A nanobody against a Coriobacteriaceae response regulator

We start with a nanobody of 119 residues, modelled against a response regulator transcription factor from Coriobacteriaceae. Its CDR2 rests on a target helix and a neighbouring loop and strand, while its CDR3 runs alongside the target's acidic C-terminal tail. Every structure and verdict on binding here comes from computation, and none has been checked by experiment.

The target: MDAGANDYLTKPFAAKELLARIRAMTRAATAIDATTLSVGNVRLDTASCTLAGPLGEEHLANREFQLMELFMRNAGTRMPTERLMLEVWGEDAPEGANVVWVYIPYLRKKLTALGANVAIRASRNQGYSLEVVEEGE

The starting nanobody: QVQLVESGGGLVQAGGSLRLSCAASGSLSNLVAQGWYRQAPGKQRELVATIISDGTTRYADSVKGRFTISRDNAKNTVYLQMNSLKPEDTAVYYCRHQLETERGLKAYWGQGTQVTVSS

In silico complex, binder last:
């Protein structure tokens, strides 16, 4: 696995942000069985490939599921498009093609419709991350 | 900057109906979702209905079949039609708009409107 903390962290996080991320991951690990991932108010059942939120559930197709699972396992971490291509499509990825952008809108729509408090954020030239939606006023 | 103003709340007898409105002012570029939340005294704020950019709607199980979210893009207004109201629907109702901005995803909230359902 290429994903280490040092590869994806450019500078130390503020203690407050780091603690918030640790608490979210710890709650997910202690509250859910081994086949279910939880980030924020969203859950992914890896056995049934079902994404759930406050307003219901959605089944995720093969590539949607693999991509969503990767986002949830790496919540808060920016992942370059090349990493997403490699980890989801591997050696079967079409040469020179970026297919991740085709799936991102579908996942975003499903997350939004389910009432998720997390969303997929795009970075220009730098990939995507699953982030908590700021609830400021 | 976006401002949201809810209206249409009030006191109603069980079985009655109310229509809430959420008027938005300011720039609404890249709107991704609009929704209604409610908060009863001593409880956490909960999502009851959402409508996303393509018009898809979803509802919490507790209001499904009784509440309908809709919008009028010409008026920048989102509605919640609440029918067959029950005392447990008593809460402050808030609208929420979610926009994708260059600085990230941002949510905006109204000040809320009180709905009280008497038995």
């Amino acid at each position: 696995m290429d994903a280490g903390a040092n590869d994806y962290l450019t500078k130390p996080f503020a203690a407050k942000e780091l603690l918030a991320r640790i608490r979210a991951m710890t709650r997910a690990a202690t509250a859910i069985d081994a086949t279910t991932l939880s980030v924020g108010n969203v859950r992914l059942d890896t056995a049934s490939c079902t994404l759930a939120g406050p307003l219901g559930e959605e089944h995720l197709a093969n590539r949607e599921f693999q991509l969503m699972e990767l986002f949830m396992r790496n919540a808060g971490t920016r992942m370059p498009t090349e990493r997403l291509m490699l980890e989801v499509w591997g050696e079967d990825a079409p040469e020179g093609a970026n297919v991740v952008w085709v799936y991102i809108p579908y996942l975003r729509k499903k997350l939004t419709a389910l009432g998720a408090n997390v969303a997929i954020r795009a970075s220009r030239n730098q990939g995507y991350s699953l982030e908590v939606v700021e609830e400021g006023e | 900057q976006v401002q949201l103003v809810e209206s249409g709340g009030g006191l109603v007898q069980a079985g009655g109906s109310l229509r809430l409105s959420c008027a938005a002012s300011g720039s609404l570029s890249n709107l991704v979702a609009q929704g209604w939340y409610r908060q009863a005294p001593g409880k956490q704020r909960e999502l009851v209905a959402t409508i996303i950019s393509d018009g898809t709607t979803r509802y919490a199980d507790s209001v499904k079949g009784r509440f309908t979210i809709s919008r009028d893009n010409a008026k920048n207004t989102v509605y919640l039609q609440m029918n067959s109201l029950k005392p447990e629907d008593t809460a402050v109702y808030y609208c929420r708009h979610q926009l994708e901005t260059e600085r990230g995803l941002k949510a905006y909230w109204g000040q809320g409107t009180q709905v009280t359902v008497s038995s």

Numbering runs sequentially along each chain, without an antibody scheme. On one side, the binder's Leu47, Thr50, Ile52 and Arg58 cover a patch around target Leu55 and Ala113, flanked by salt bridges from binder Asp54 to target Lys109 and from binder Arg58 to target Glu58. On the other, the binder's Gln98 and Leu105 meet target Val133, and its Arg96 and Trp109 engage target Glu135. Each candidate is built from, and compared with, the best design so far, which we call the reference.

1. We begin with S53N, at a CDR2 serine that has no lasting contact with the target. The candidate ranks about level with the reference, so Ser53 stays. The asparagine finds no partner either, which probably explains why exchanging these small polar residues matters so little.

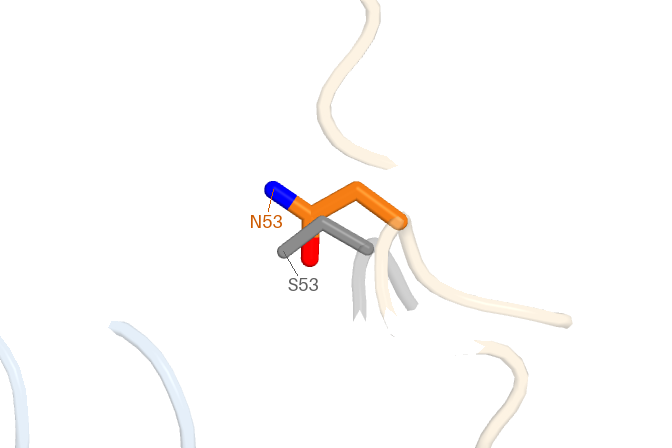
S53N, with no target residue near enough to draw; close-ups show the old side chain in gray, the new one in orange and target residues in blue. These views use one predicted model apiece and draw its polar contacts as dashes; the text counts only contacts that most of the models share.

2. In CDR3, Q98W replaces a glutamine that rests against target Val133. This candidate is predicted to bind far worse. The nanobody can no longer be placed reliably on the target, perhaps because a rigid indole ring needs more room than the flexible glutamine does.

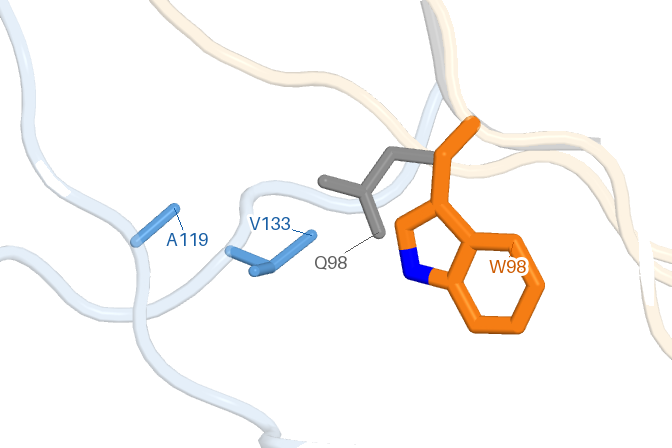
Q98W beside target Ala119 and Val133.

3. Binder Arg58 lies against target Leu55, Glu58 and Ala113 and pairs its charge with that glutamate. With R58Y, we expect a much weaker binder. No dependable binding arrangement emerges. Tyrosine offers a surface for packing but no positive charge, so losing the salt bridge is a plausible cause.

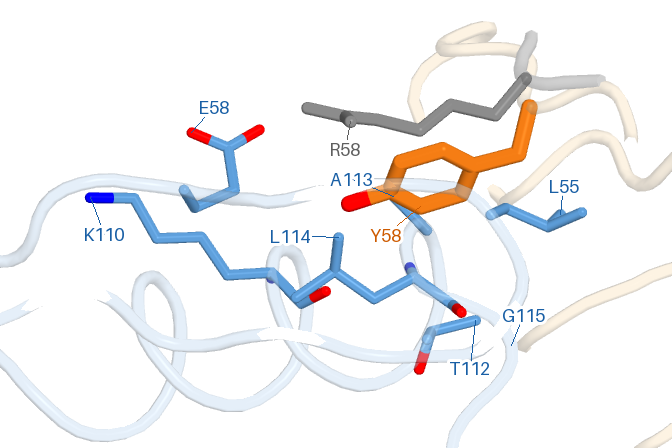
R58Y laid onto the reference pose, with target residues including Leu55, Glu58 and Ala113.

4. The swap G104S gives a side chain to a CDR3 glycine that only grazes target Arg121. It ranks better, and we carry it forward in the new reference. Ser104 still only grazes that arginine, but its neighbour Leu105 gains contact with target Glu131. Serine allows fewer backbone shapes than glycine, so it may help by steadying the loop.

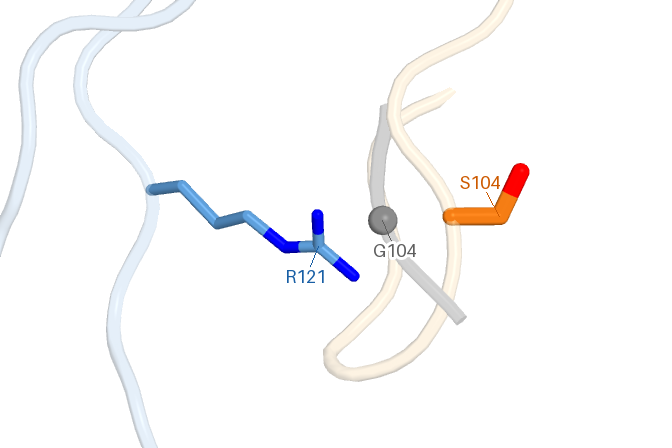
G104S near target Arg121.

5. Next door, binder Leu105 touches target Ala119, Glu131 and Val133, and its backbone hydrogen-bonds to that of target Glu134. Making it acidic with L105E is expected to reduce affinity. Glu105 keeps the backbone bond and the Ala119 contact but drops the other two, and binder Arg96 loses its salt bridge to target Glu135. New contacts elsewhere, with target Thr112 and Gly136, do not compensate. A carboxylate probably sits poorly on nonpolar residues surrounded by glutamates.

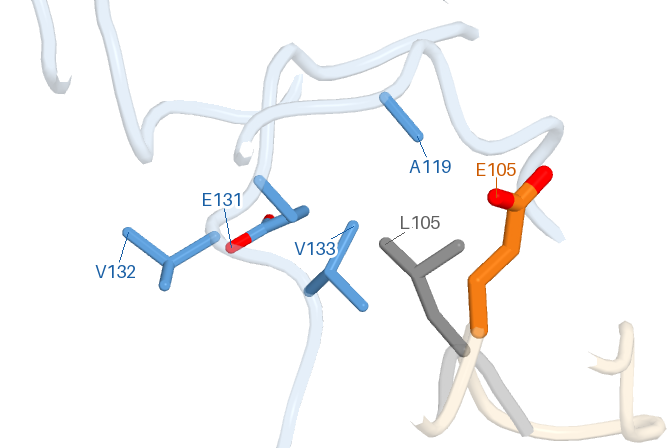
L105E among target Ala119, Glu131, Val132 and Val133.

6. L105K puts a positive charge in place of the same leucine, over target Ala119, Glu131 and Val133. The prediction is that it binds worse. Lys105 touches Val133 and hydrogen-bonds to the backbone of target Ala116, while binder Glu102 gains a salt bridge to target Arg108. However, binder Ala107 loses its backbone bond to target Glu134. Since both charges fall short, the site seems to prefer a nonpolar side chain.

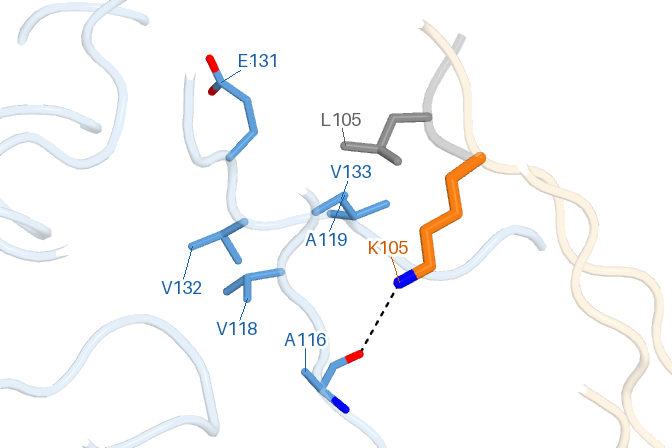
L105K with target residues including Ala116, Ala119, Glu131 and Val133.

7. Back in CDR2, R58T shortens the arginine that spans target Leu55 and Ala113 and pairs with target Glu58. The candidate ranks far worse, and the model cannot settle on a complex. Neither a large nor a small neutral residue has stood in for Arg58, which suggests that its combination of reach and charge matters.

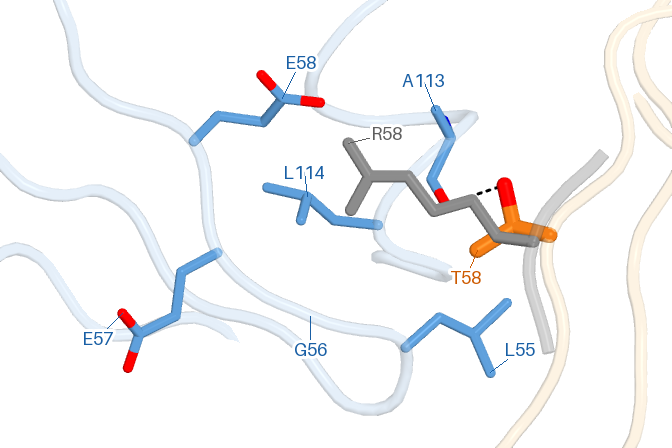
R58T with nearby target residues, among them Leu55, Glu58 and Ala113.

8. Binder Ile52 sits on the target helix, against Lys109, Thr112 and Ala113. The swap I52M is expected to reduce affinity sharply. There is no trustworthy structure from which to read new contacts. Methionine is also hydrophobic, so the likelier issue is shape, with a long, flexible chain replacing a compact, branched one.

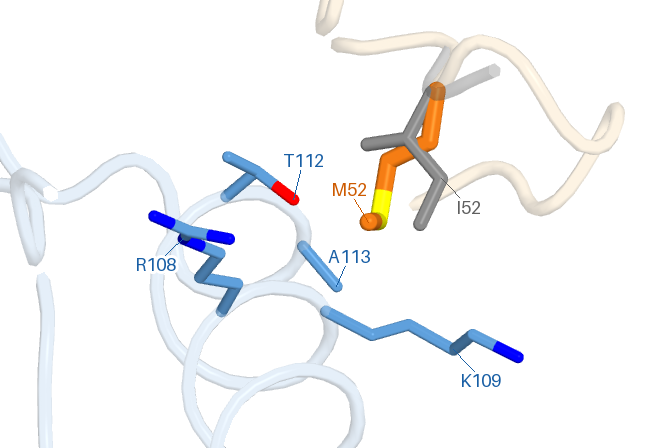
I52M laid onto the reference pose beside target Arg108, Lys109, Thr112 and Ala113.

9. With D54Y, an aromatic ring replaces the binder aspartate that touches target Lys109 and forms a salt bridge with it. Predicted binding is far worse, and the nanobody's position becomes uncertain. The missing charge pair may be responsible, although this swap cannot separate lost charge from added bulk.

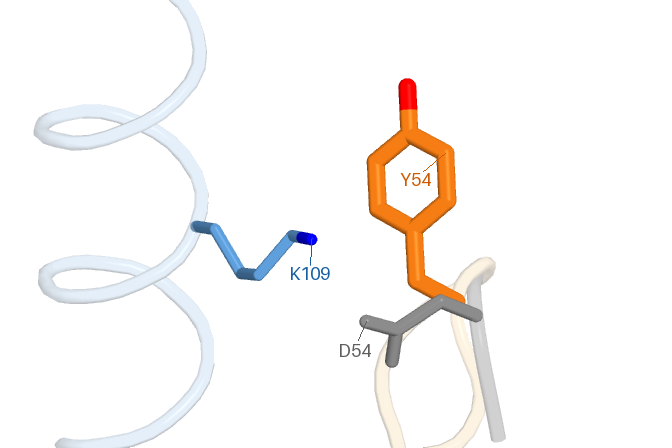
D54Y laid onto the reference pose next to target Lys109.

10. Now consider T50I, at a CDR2 threonine that contacts target Leu55 and Ala113. This candidate is expected to be a stronger binder and becomes the reference, carrying T50I/G104S. Ile50 touches the same target residues. It keeps threonine's branching while trading the hydroxyl for hydrocarbon, which probably suits this nonpolar patch better.

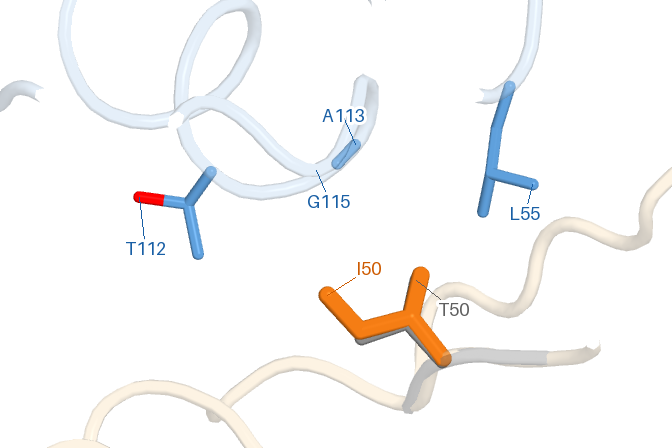
T50I, with the old binder laid onto the new pose, by target Leu55, Thr112, Ala113 and Gly115.

11. L105E comes up again, now with Ile50 in place, and the binder's leucine still covers target Ala119, Glu131 and Val133. It ranks far worse than the reference. Glu105 merely brushes target Arg108 and Ala119, and its backbone bond to target Glu134 is gone. The same mismatch of charge is likely, though the contacts do not explain why the residue disengages further in this background.

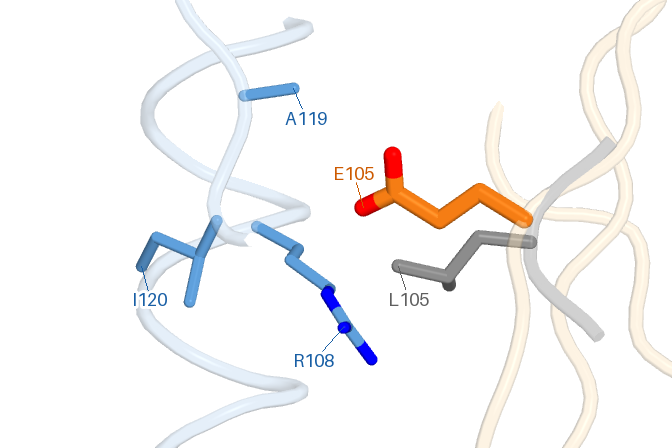
L105E, with the old binder laid onto the new pose, near target Arg108, Ala119 and Ile120.

12. At the base of CDR3, R96L replaces the arginine that forms a salt bridge with target Glu135. The result is predicted to bind much worse. Leu96 makes no persistent contact, and binder Gln98 and Glu102 let go of target Val133 and Arg121, respectively. Binder Lys106 gains a salt bridge to target Glu134, but that is not enough. The original charge pair may help position the whole loop.

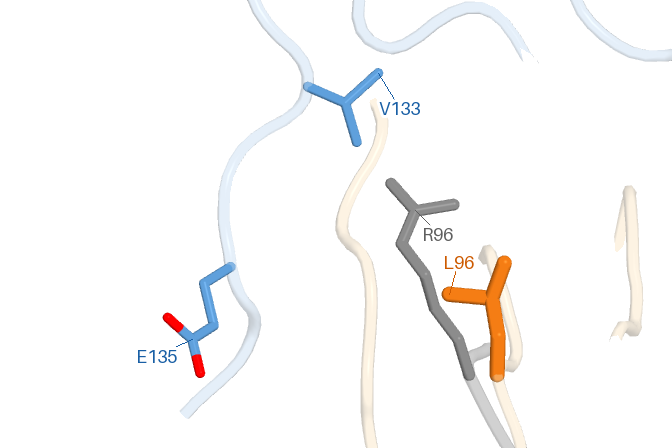
R96L beside target Val133 and Glu135.

13. Binder Lys106 leans on target Glu134, and K106E reverses its charge. A large reduction in affinity is expected. Glu106 only skims target Val133 and Glu134. Binder Trp109 now presses against target Glu135, but binder Arg96 loses its salt bridge there. Repulsion from the acidic tail is a natural reading.

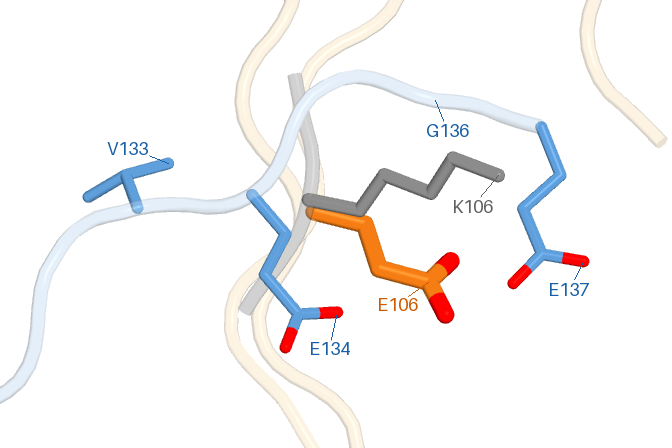
K106E with target Val133, Glu134, Gly136 and Glu137.

14. Y59G removes the side chain of a CDR2 tyrosine in light contact with target Leu55. The candidate ranks worse. Gly59 makes similarly faint contact, while its neighbour Arg58 comes away from target Ala113. The tyrosine may support the local structure that positions Arg58, a job that flexible glycine would do poorly.

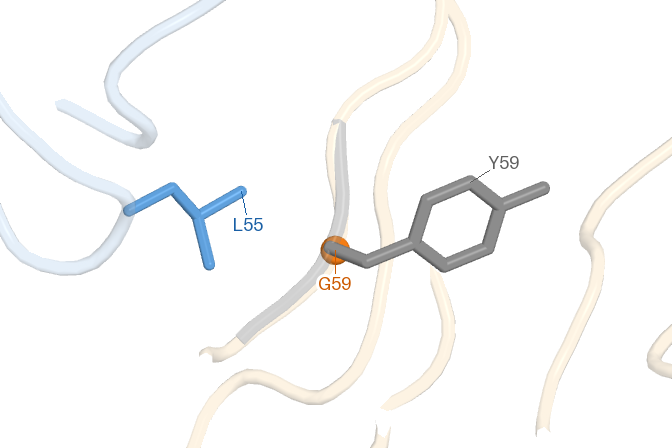
Y59G near target Leu55.

15. In K106D, aspartate takes the place of the binder lysine lying against target Glu134. We expect a far weaker binder. Asp106 has no stable partner, and the binder loses contacts from Gln98 to target Val133 and from Glu102 to target Arg121. Even binder Ile50 shifts from target Ala113 to Thr112. Both acids fare badly here, which strengthens the case for charge repulsion.

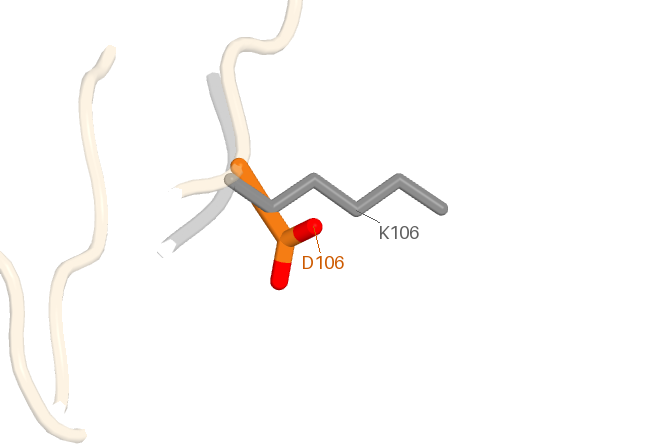
K106D, with the old binder laid onto the new pose and no target residue near enough to draw.

16. L105I moves the branch point of the binder side chain that covers target Ala119, Glu131 and Val133. Predicted binding is essentially unchanged, and the reference keeps leucine. Ile105 retains Ala119, Val133 and the backbone bond to target Glu134, while exchanging Glu131 for target Arg121. Set beside the charged variants, this suggests that nonpolar character counts for more here than exact shape.

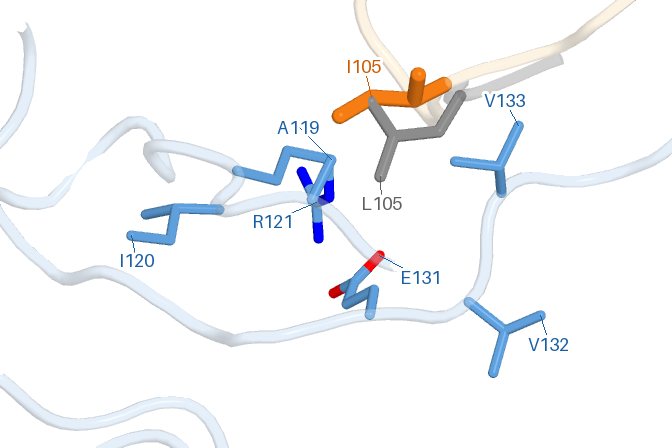
L105I among target residues including Ala119, Arg121, Glu131 and Val133.

17. Binder Thr56, in CDR2, makes only glancing contact with target Lys109. The swap T56P ranks far worse and leaves no convincing bound structure. With so little direct contact to lose, the cause probably lies in the backbone: proline restricts its angles and removes an amide hydrogen, which could distort the loop.

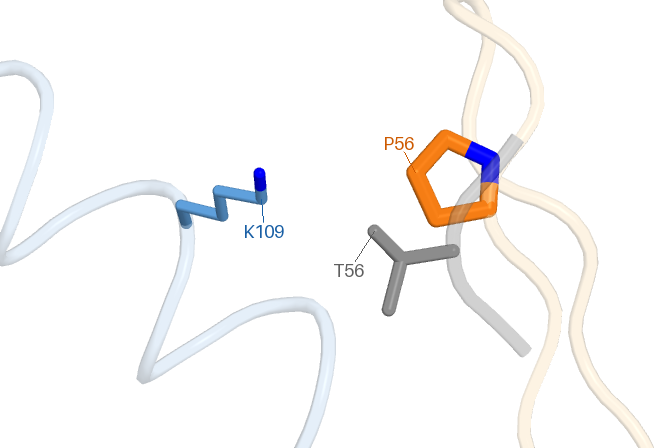
T56P next to target Lys109.

18. E102D shortens a CDR3 glutamate that forms a salt bridge with target Arg124 and hydrogen-bonds through its backbone to target Arg121. It ranks about the same, so the reference stands. Asp102 keeps the backbone bond and loses the salt bridge, suggesting that this particular charge pair contributes little.

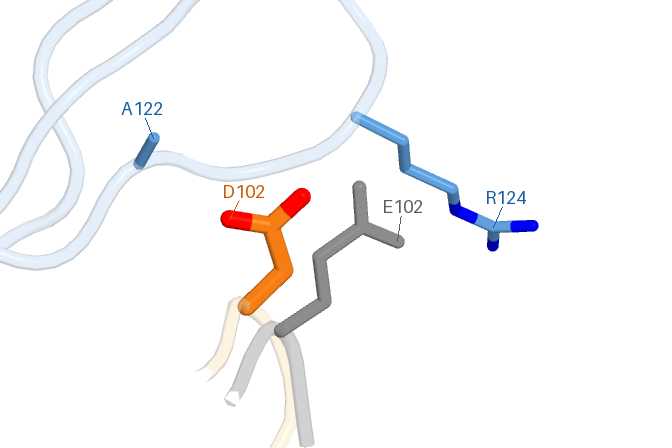
E102D with target Ala122 and Arg124.

The best design overall is therefore T50I/G104S. It is predicted to bind far better than the starting nanobody, and its interface is modelled with confidence.

Its sequence: QVQLVESGGGLVQAGGSLRLSCAASGSLSNLVAQGWYRQAPGKQRELVAIIISDGTTRYADSVKGRFTISRDNAKNTVYLQMNSLKPEDTAVYYCRHQLETERSLKAYWGQGTQVTVSS

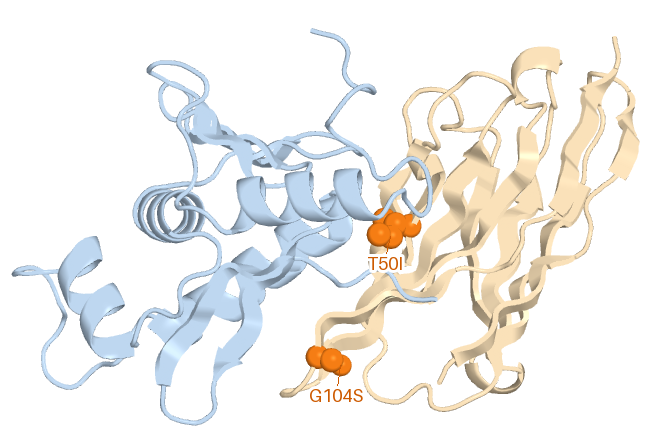
The whole final complex, with the target in pale blue, the binder in pale orange and the T50I/G104S side chains as orange spheres.

So what does this target want from a binder? Around target Leu55 and Ala113, the predictions favor branched hydrophobic side chains, namely the binder's Ile50 and Ile52, with Leu47 alongside. They also favor complementary charges at the rim, with binder Asp54 facing target Lys109 and binder Arg58 facing target Glu58.

Along the acidic tail, they favor the binder's positive Arg96 and Lys106, leucine or isoleucine at its position 105, and serine over glycine at 104. Backbone hydrogen bonds from binder Leu105 and Ala107 tie this stretch to the target, while binder position 102 accepts either acid.

The predictions argue against acids at binder position 106, either charge at 105, and neutral replacements at 54, 58 or 96. They also disfavor tryptophan at 98, methionine at 52, proline at 56 and glycine at 59. Those last two positions hardly touch the target, so preserving the shape of CDR2 appears to matter alongside choosing its contacts.